# Side-chain changes in a nanobody directed at a galactose-binding like protein

The target is a galactose-binding like protein from Agaricomycetes, possibly a single domain of it.

Target sequence: MTQDTANIEPLLNKESRTKVSSTLDKSVGKKHLTDGSPETCWTSKQNLPQFVSIDFDQPVIPKVVHFTFQGGFVGTRCKLYGRPGGGGGDDASSTAAAGEEILISDQIYPEDNNRAQVFDLPENLKPIKHLKFVFEESSDMFGRITIYNMQIYGRVLEEAGQDAIS

Starting nanobody, numbered sequentially along the chain: QVQLVESGGGLVQAGGSLRLSCAASGSDISRYDMGWYRQAPGKQREVVATSTRDGSTKYADSVKGRFTISRDNDKNTVDLQMNNLKPEDTADYYCRAMPIHLPRGQNGYWGQGTQVTVSS

Predicted starting complex, target first:
Amino acid sequence: MTQDTANIEPLLNKESRTKVSSTLDKSVGKKHLTDGSPETCWTSKQNLPQFVSIDFDQPVIPKVVHFTFQGGFVGTRCKLYGRPGGGGGDDASSTAAAGEEILISDQIYPEDNNRAQVFDLPENLKPIKHLKFVFEESSDMFGRITIYNMQIYGRVLEEAGQDAIS
Amino acid sequence: QVQLVESGGGLVQAGGSLRLSCAASGSDISRYDMGWYRQAPGKQREVVATSTRDGSTKYADSVKGRFTISRDNDKNTVDLQMNNLKPEDTADYYCRAMPIHLPRGQNGYWGQGTQVTVSS
Repeated sequence: MTQDTANIEPLLNKESRTKVSSTLDKSVGKKHLTDGSPETCWTSKQNLPQFVSIDFDQPVIPKVVHFTFQGGFVGTRCKLYGRPGGGGGDDASSTAAAGEEILISDQIYPEDNNRAQVFDLPENLKPIKHLKFVFEESSDMFGRITIYNMQIYGRVLEEAGQDAIS
Repeated sequence: QVQLVESGGGLVQAGGSLRLSCAASGSDISRYDMGWYRQAPGKQREVVATSTRDGSTKYADSVKGRFTISRDNDKNTVDLQMNNLKPEDTADYYCRAMPIHLPRGQNGYWGQGTQVTVSS
């Protein structure tokens, strides 16, 4: 197995730069989405839609999404959007435009339970530097969502073209 | 941790009334949002009514105006008053305690259910 074809890795960690649509209170903040602790969570305020977005330092190609919700507060209909970022958003000259938001998937329908749930993403996605999960429905009648853990598996691309197949 | 036991189900004529009760033990219901859910044969479980810890309530459109959820924190119970019952209300009814921002080690809890049958 070559490094290029087997290089599927977790894209999120406790240092990930996340944003959320709302937070119920300080004890359930966005940092708990990616801290790996089963004891902590993010909880949104009322009303839909709610979102979670991630900014990556390097372009990525996401492959699989994992969510663990609190039953009763599950985002039951989710759309995933991305911004390609174009090659080299840092100080690369002539970088592509900031990138239009594109729909990556509208096939994410988490079930109302506490189990870790896994969702495959479409093949052949272009590199992106920004992902946004938009939850349009919730198992909670008030539109609240609680997530204990979120992970995305995929490939990380280096700006020097290291991920080009040689 | 919290255990929930439903009661009050049974057979009732269309247009009639039933009162379901959910008795909780092991923890105070004041710590949870409480809900009544139902599942008809061959269908997915759906929420019927929710009572938040801070006293807000909401109802599914199909039961609004006919069902009333109430909680009694002193008795540690959550009731569902069901009026003007219809055959489509026939289902197993479940009480649920839902921790919204408690530590993750506390999963949501379900009762075992009580059967309601509404005859035409």

All structures and binding outcomes described here come from computation, not from experiment.

## 1. R104L

The CDR3 change R104L gives a large predicted loss. In the starting design, the first incumbent, R104 lies against target P38, T68 and Y148, whereas the leucine candidate cannot be placed reliably. Arginine's reach or polarity may matter to the loop in its present form.

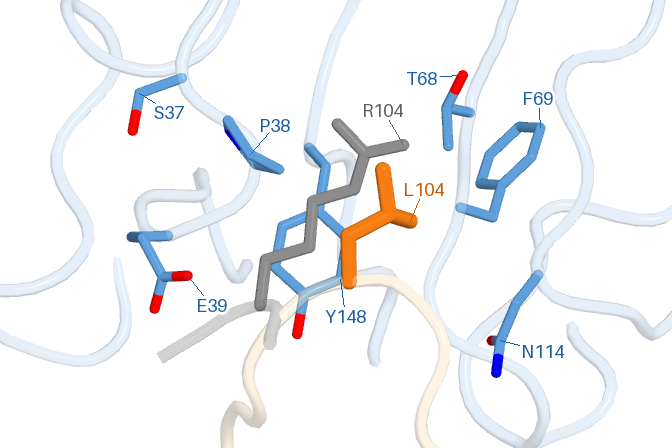
R104L near target P38, T68 and Y148, with the old side chain gray, the new one orange and target residues blue. Here and below, any dashes link polar atoms that lie close in one sampled model; a bond that most other predictions lack is treated as absent in the text.

## 2. R96L

R96L, also in CDR3, brings a large predicted loss. R96 touches target G71 and forms a salt bridge with D112, and no dependable complex emerges without it. Leucine is shorter and uncharged, so the missing charge pair is a likely cause.

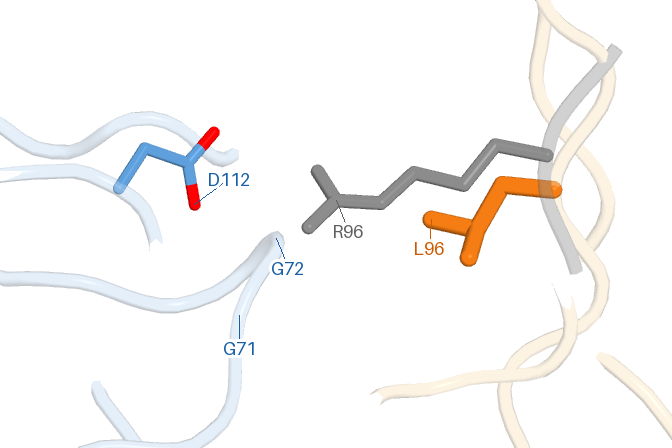
R96L beside target G71, G72 and D112.

## 3. S56W + T57V

With S56W + T57V in CDR2, predicted binding is essentially unchanged. Tryptophan rests on target F142 as serine does, and valine, like threonine, only grazes that ring. The added hydrophobic surface apparently finds no new partner, and neither change is kept.

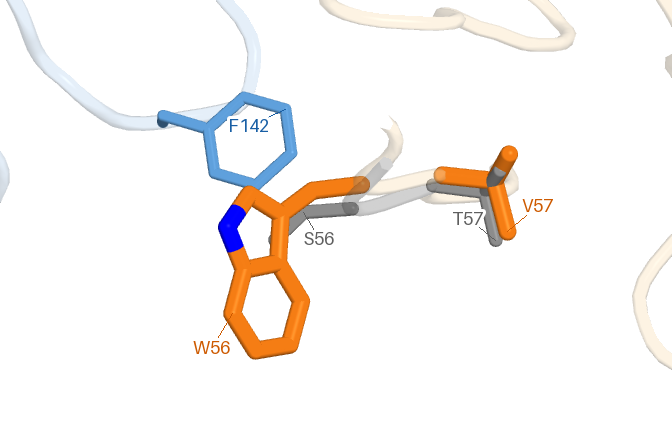
S56W + T57V next to target F142.

## 4. Y59R + P99L

The candidate Y59R + P99L shows a predicted loss. CDR2 position 59 remains at the fringe of target M141. In CDR3, proline's packing against target Q70 gives way to a hydrogen bond from the leucine backbone, while binder K58 loses its bond to the target M141 backbone. That lost bond or a more flexible CDR3 could be responsible, but the two changes cannot be separated.

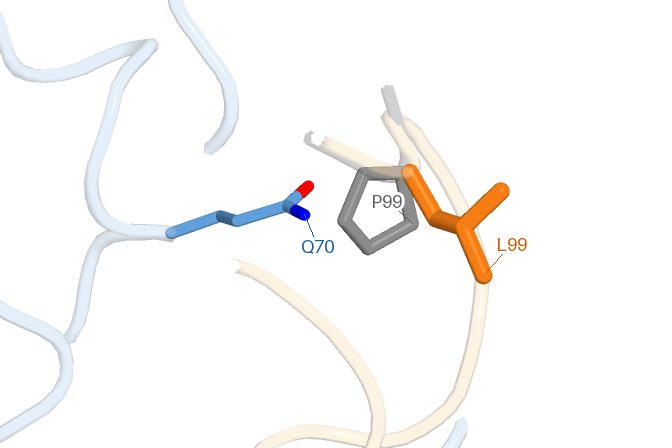
P99L beside target Q70.

## 5. P103Y

A large predicted loss follows P103Y in CDR3. The proline only brushes target E39 and Y148, so its contacts do not explain why the candidate lacks a credible binding mode. Proline may shape the loop, or tyrosine may be too bulky here.

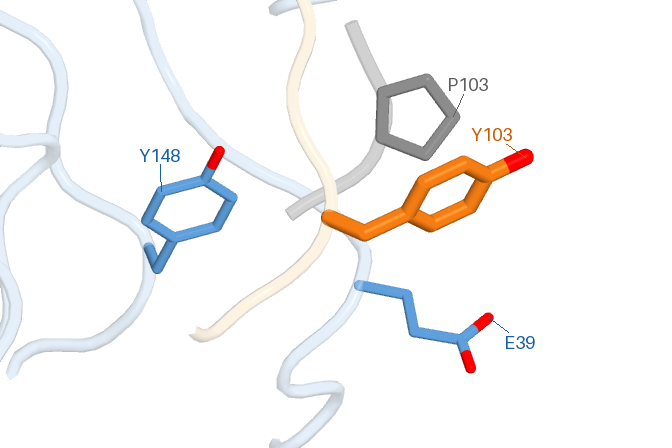
P103Y near target E39 and Y148.

## 6. T52R + G105R

T52R + G105R leaves the prediction about level. In CDR2, R52 retains the contact with target F142 and hydrogen-bonds to Q46, but presses against the similarly charged R144. In CDR3, where glycine has no steady partner, R105 meets target T68, N114 and Y148 and bonds to the N114 backbone. Binder K58 loses its bond to target M141. New contacts and penalties may cancel, and the starting design remains the incumbent.

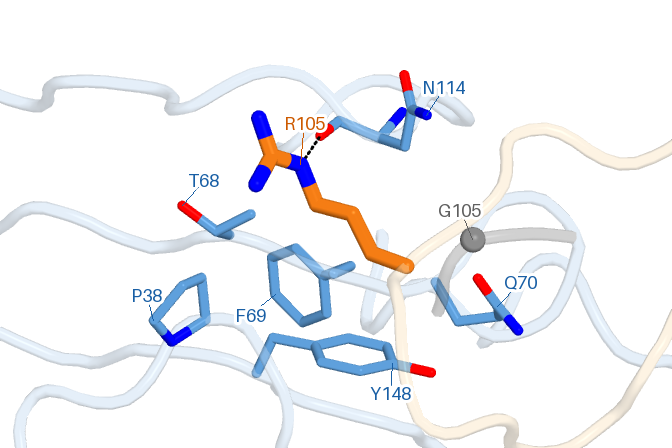
G105R among target T68, N114 and Y148, with the old binder superimposed on the new pose.

## 7. R53K + L102Y

R53K + L102Y yields a predicted gain. Neither residue at CDR2 position 53 engages the target consistently. In CDR3, L102 merely skims target Y148, whereas Y102 lies against V28, E39, T40 and C41 and hydrogen-bonds to the S27 backbone. A broad ring with a polar tip suits these target loops, making tyrosine the likelier contributor, although it is not tested alone. Both changes enter the incumbent.

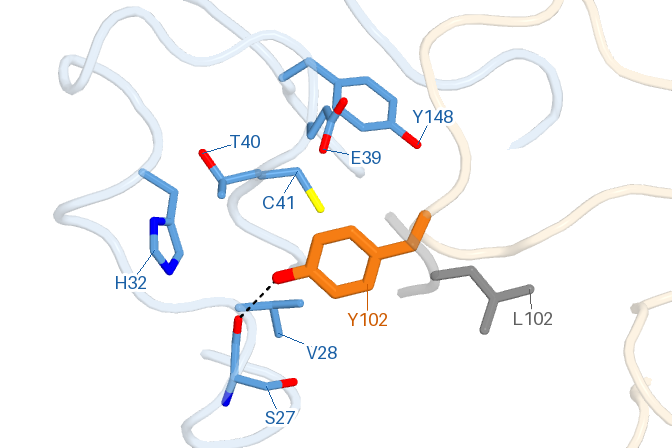
L102Y with target S27, V28, H32, E39, T40 and C41.

## 8. M98I + Y102L

For M98I + Y102L, both in CDR3, the predicted loss is large. The incumbent's M98 covers target G72 and F73, and its Y102 engages the patch around S27 and V28; the candidate has no trustworthy placement. Since the starting design docks with L102, branched isoleucine may be adding to the damage by fitting less well than flexible methionine.

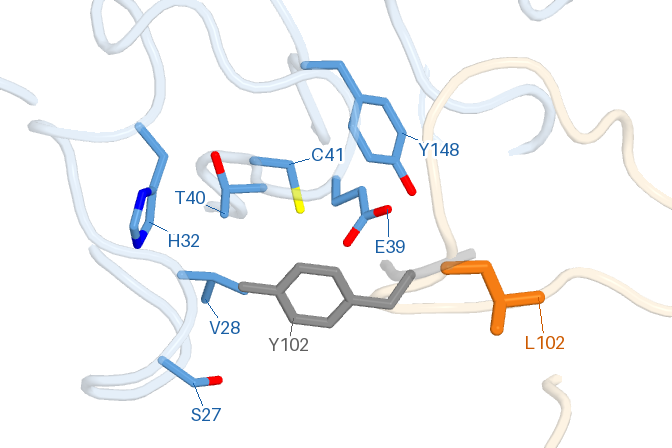
Y102L with target S27, V28, H32, E39, T40 and C41.

## 9. T50D + N107Q

T50D + N107Q produces a large predicted loss. In the incumbent, T50 of CDR2 sits against target F142, and N107 of CDR3 bonds to the target N114 backbone. The candidate's geometry is too uncertain to interpret. Burying a charge beside phenylalanine could be costly, as could lengthening a hydrogen-bonding amide.

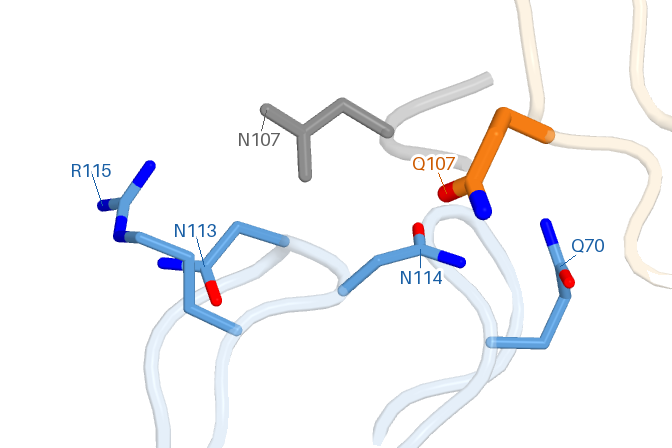
N107Q near target Q70 and N114, with the variant superimposed on the earlier design's pose.

## 10. H101G

The single CDR3 change H101G causes a large predicted loss. Histidine nestles against target V28 and C41, while glycine makes only glancing contacts. Neighbouring binder I100 also loses its packing against target T43 and its backbone hydrogen bond to T146. Histidine therefore appears both to fill space and to hold the adjacent residue in position.

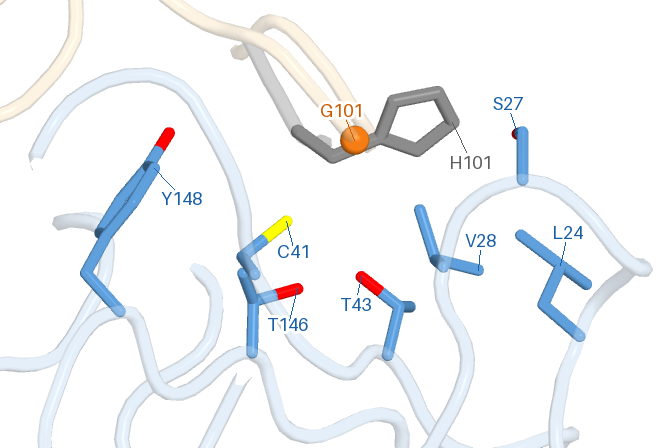
H101G among target V28, C41, T43 and T146.

## 11. R96L

R96L, now made in the incumbent carrying K53 and Y102, again gives a large predicted loss. Leucine cannot preserve the salt bridge to target D112, and no reliable complex results. The contacts of binder Y102 seem unable to compensate for this charge pair.

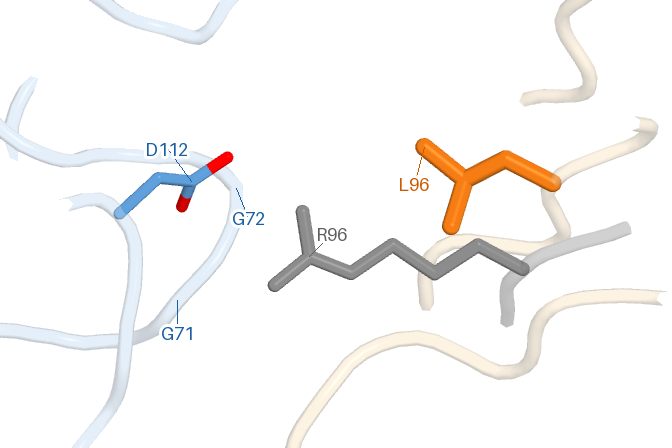
R96L with target G71, G72 and D112.

## 12. G105P

A predicted gain accompanies G105P in CDR3. Proline keeps glycine's backbone hydrogen bond to target N114 and adds packing against T68 and Y148. The backbones of binder P99 and Q106 gain bonds to target Q70, and Q106 exchanges its bond to target N114 for one to the G71 backbone. Binder M98 loses contact with target G72. Proline plausibly stiffens the loop while supplying a compact nonpolar surface, and it joins the incumbent.

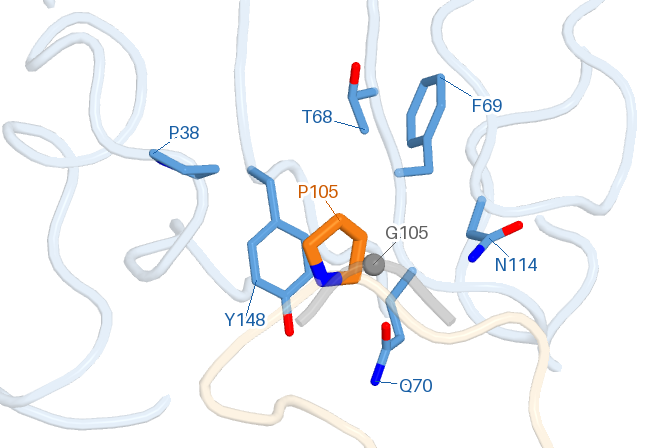
G105P among target T68, Q70, N114 and Y148.

## 13. R104Y

R104Y makes no appreciable predicted difference. In this incumbent, R104 forms a salt bridge with target E39 and a backbone hydrogen bond to Y148. Tyrosine instead leans on target P38 and E39 and hydrogen-bonds to the latter. The exchange appears even, and arginine stays.

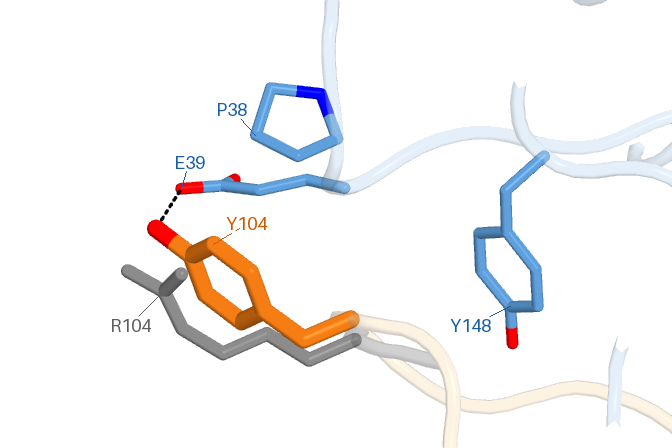
R104Y beside target P38, E39 and Y148.

## 14. R104L + P105G

R104L + P105G results in a large predicted loss. L104 gives up the salt bridge to target E39, though it contacts P38, T68 and Y148 and makes a backbone-to-backbone bond with P38. G105 retains none of proline's steady contacts, and binder Q106 loses its bonds to target Q70 and G71. New contacts from binder M98 to target G72 and from binder N107 to target N114 do not make up the deficit. As in the first candidate, leucine followed by glycine fares badly, perhaps because the loop is poorly restrained.

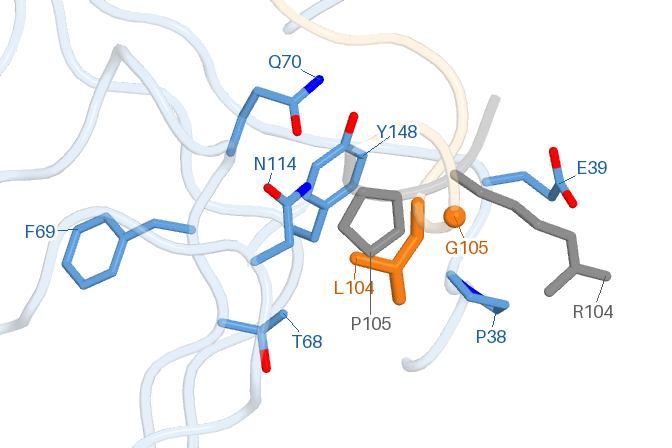
R104L + P105G with target P38, E39, T68, N114 and Y148.

## 15. R104L + G108D

R104L + G108D delivers a predicted gain. L104 forfeits the salt bridge to target E39 and scarcely reaches Y148, but D108 hydrogen-bonds to target N114 from a previously unengaged CDR3 position. Binder M98, P99 and Y102 gain packing against target G72, Q70 and T40, respectively. Meanwhile, P99 loses its bond to target Q70, and P105 its contacts with T68 and N114. Aspartate, a good acceptor for an asparagine amide, may help reseat the loop, although its effect is not isolated. Both changes are kept.

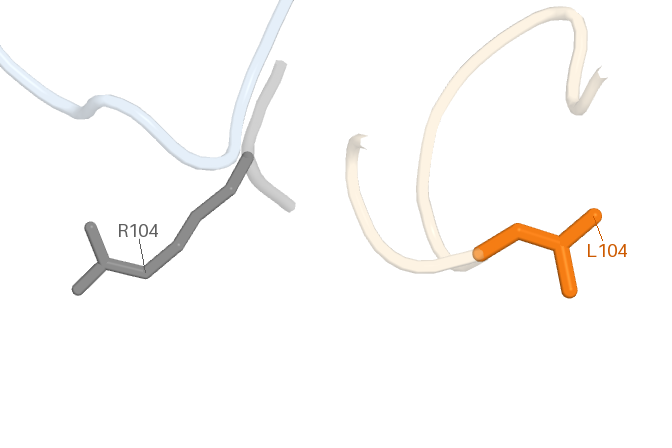
R104L with the old binder superimposed on the new pose and no target residue near enough to be drawn.

## The final design and what the predictions favor

The best design is candidate 15, carrying R53K + L102Y + R104L + G105P + G108D. Its interface is confidently modelled, and its predicted gain over the start is large.

Final sequence: QVQLVESGGGLVQAGGSLRLSCAASGSDISRYDMGWYRQAPGKQREVVATSTKDGSTKYADSVKGRFTISRDNDKNTVDLQMNNLKPEDTADYYCRAMPIHYPLPQNDYWGQGTQVTVSS

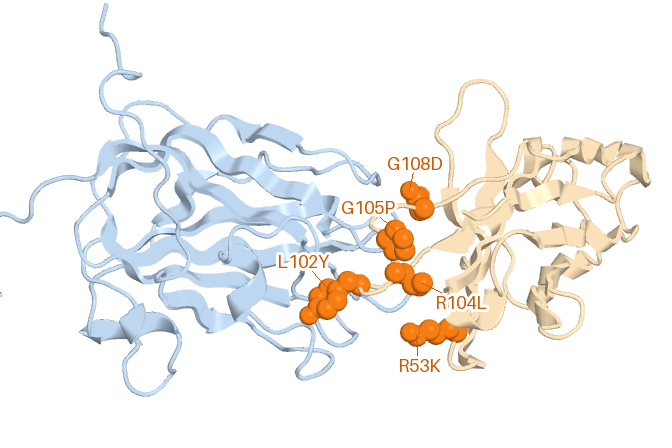
The final complex, with the target pale blue, the binder pale orange and side chains that differ from the start as orange spheres.

The predictions favor an interface carried mainly by CDR3. Position 96 needs a long, positive side chain facing target D112, and position 101 needs bulk, here histidine, against target V28. Hydrophobic M98 and I100 cover target F73, while tyrosine at 102 combines packing with hydrogen bonds to target S27 and H32. Outside this loop, binder D33 pairs with target R144, and binder V47, T50, T52, S56 and K58 surround target M141 and F142. Candidates with larger residues at 52 or 56 offer no predicted advantage.

Loop shape also seems important. Prolines are favored at 103 and 105 even though neither is a principal contact in the final model, where polar residues at 106 to 108 engage target Q70 and N114. Position 104 depends on its neighbours: leucine is accommodated alongside P105 and D108, but fares badly with glycine at both positions. The predictions argue against replacing R96 with leucine, stripping H101 of its side chain or putting tyrosine at 103. Less certainly, because the evidence comes from paired changes, they also discourage a charge at 50, branching at 98 and the loss of proline at 99.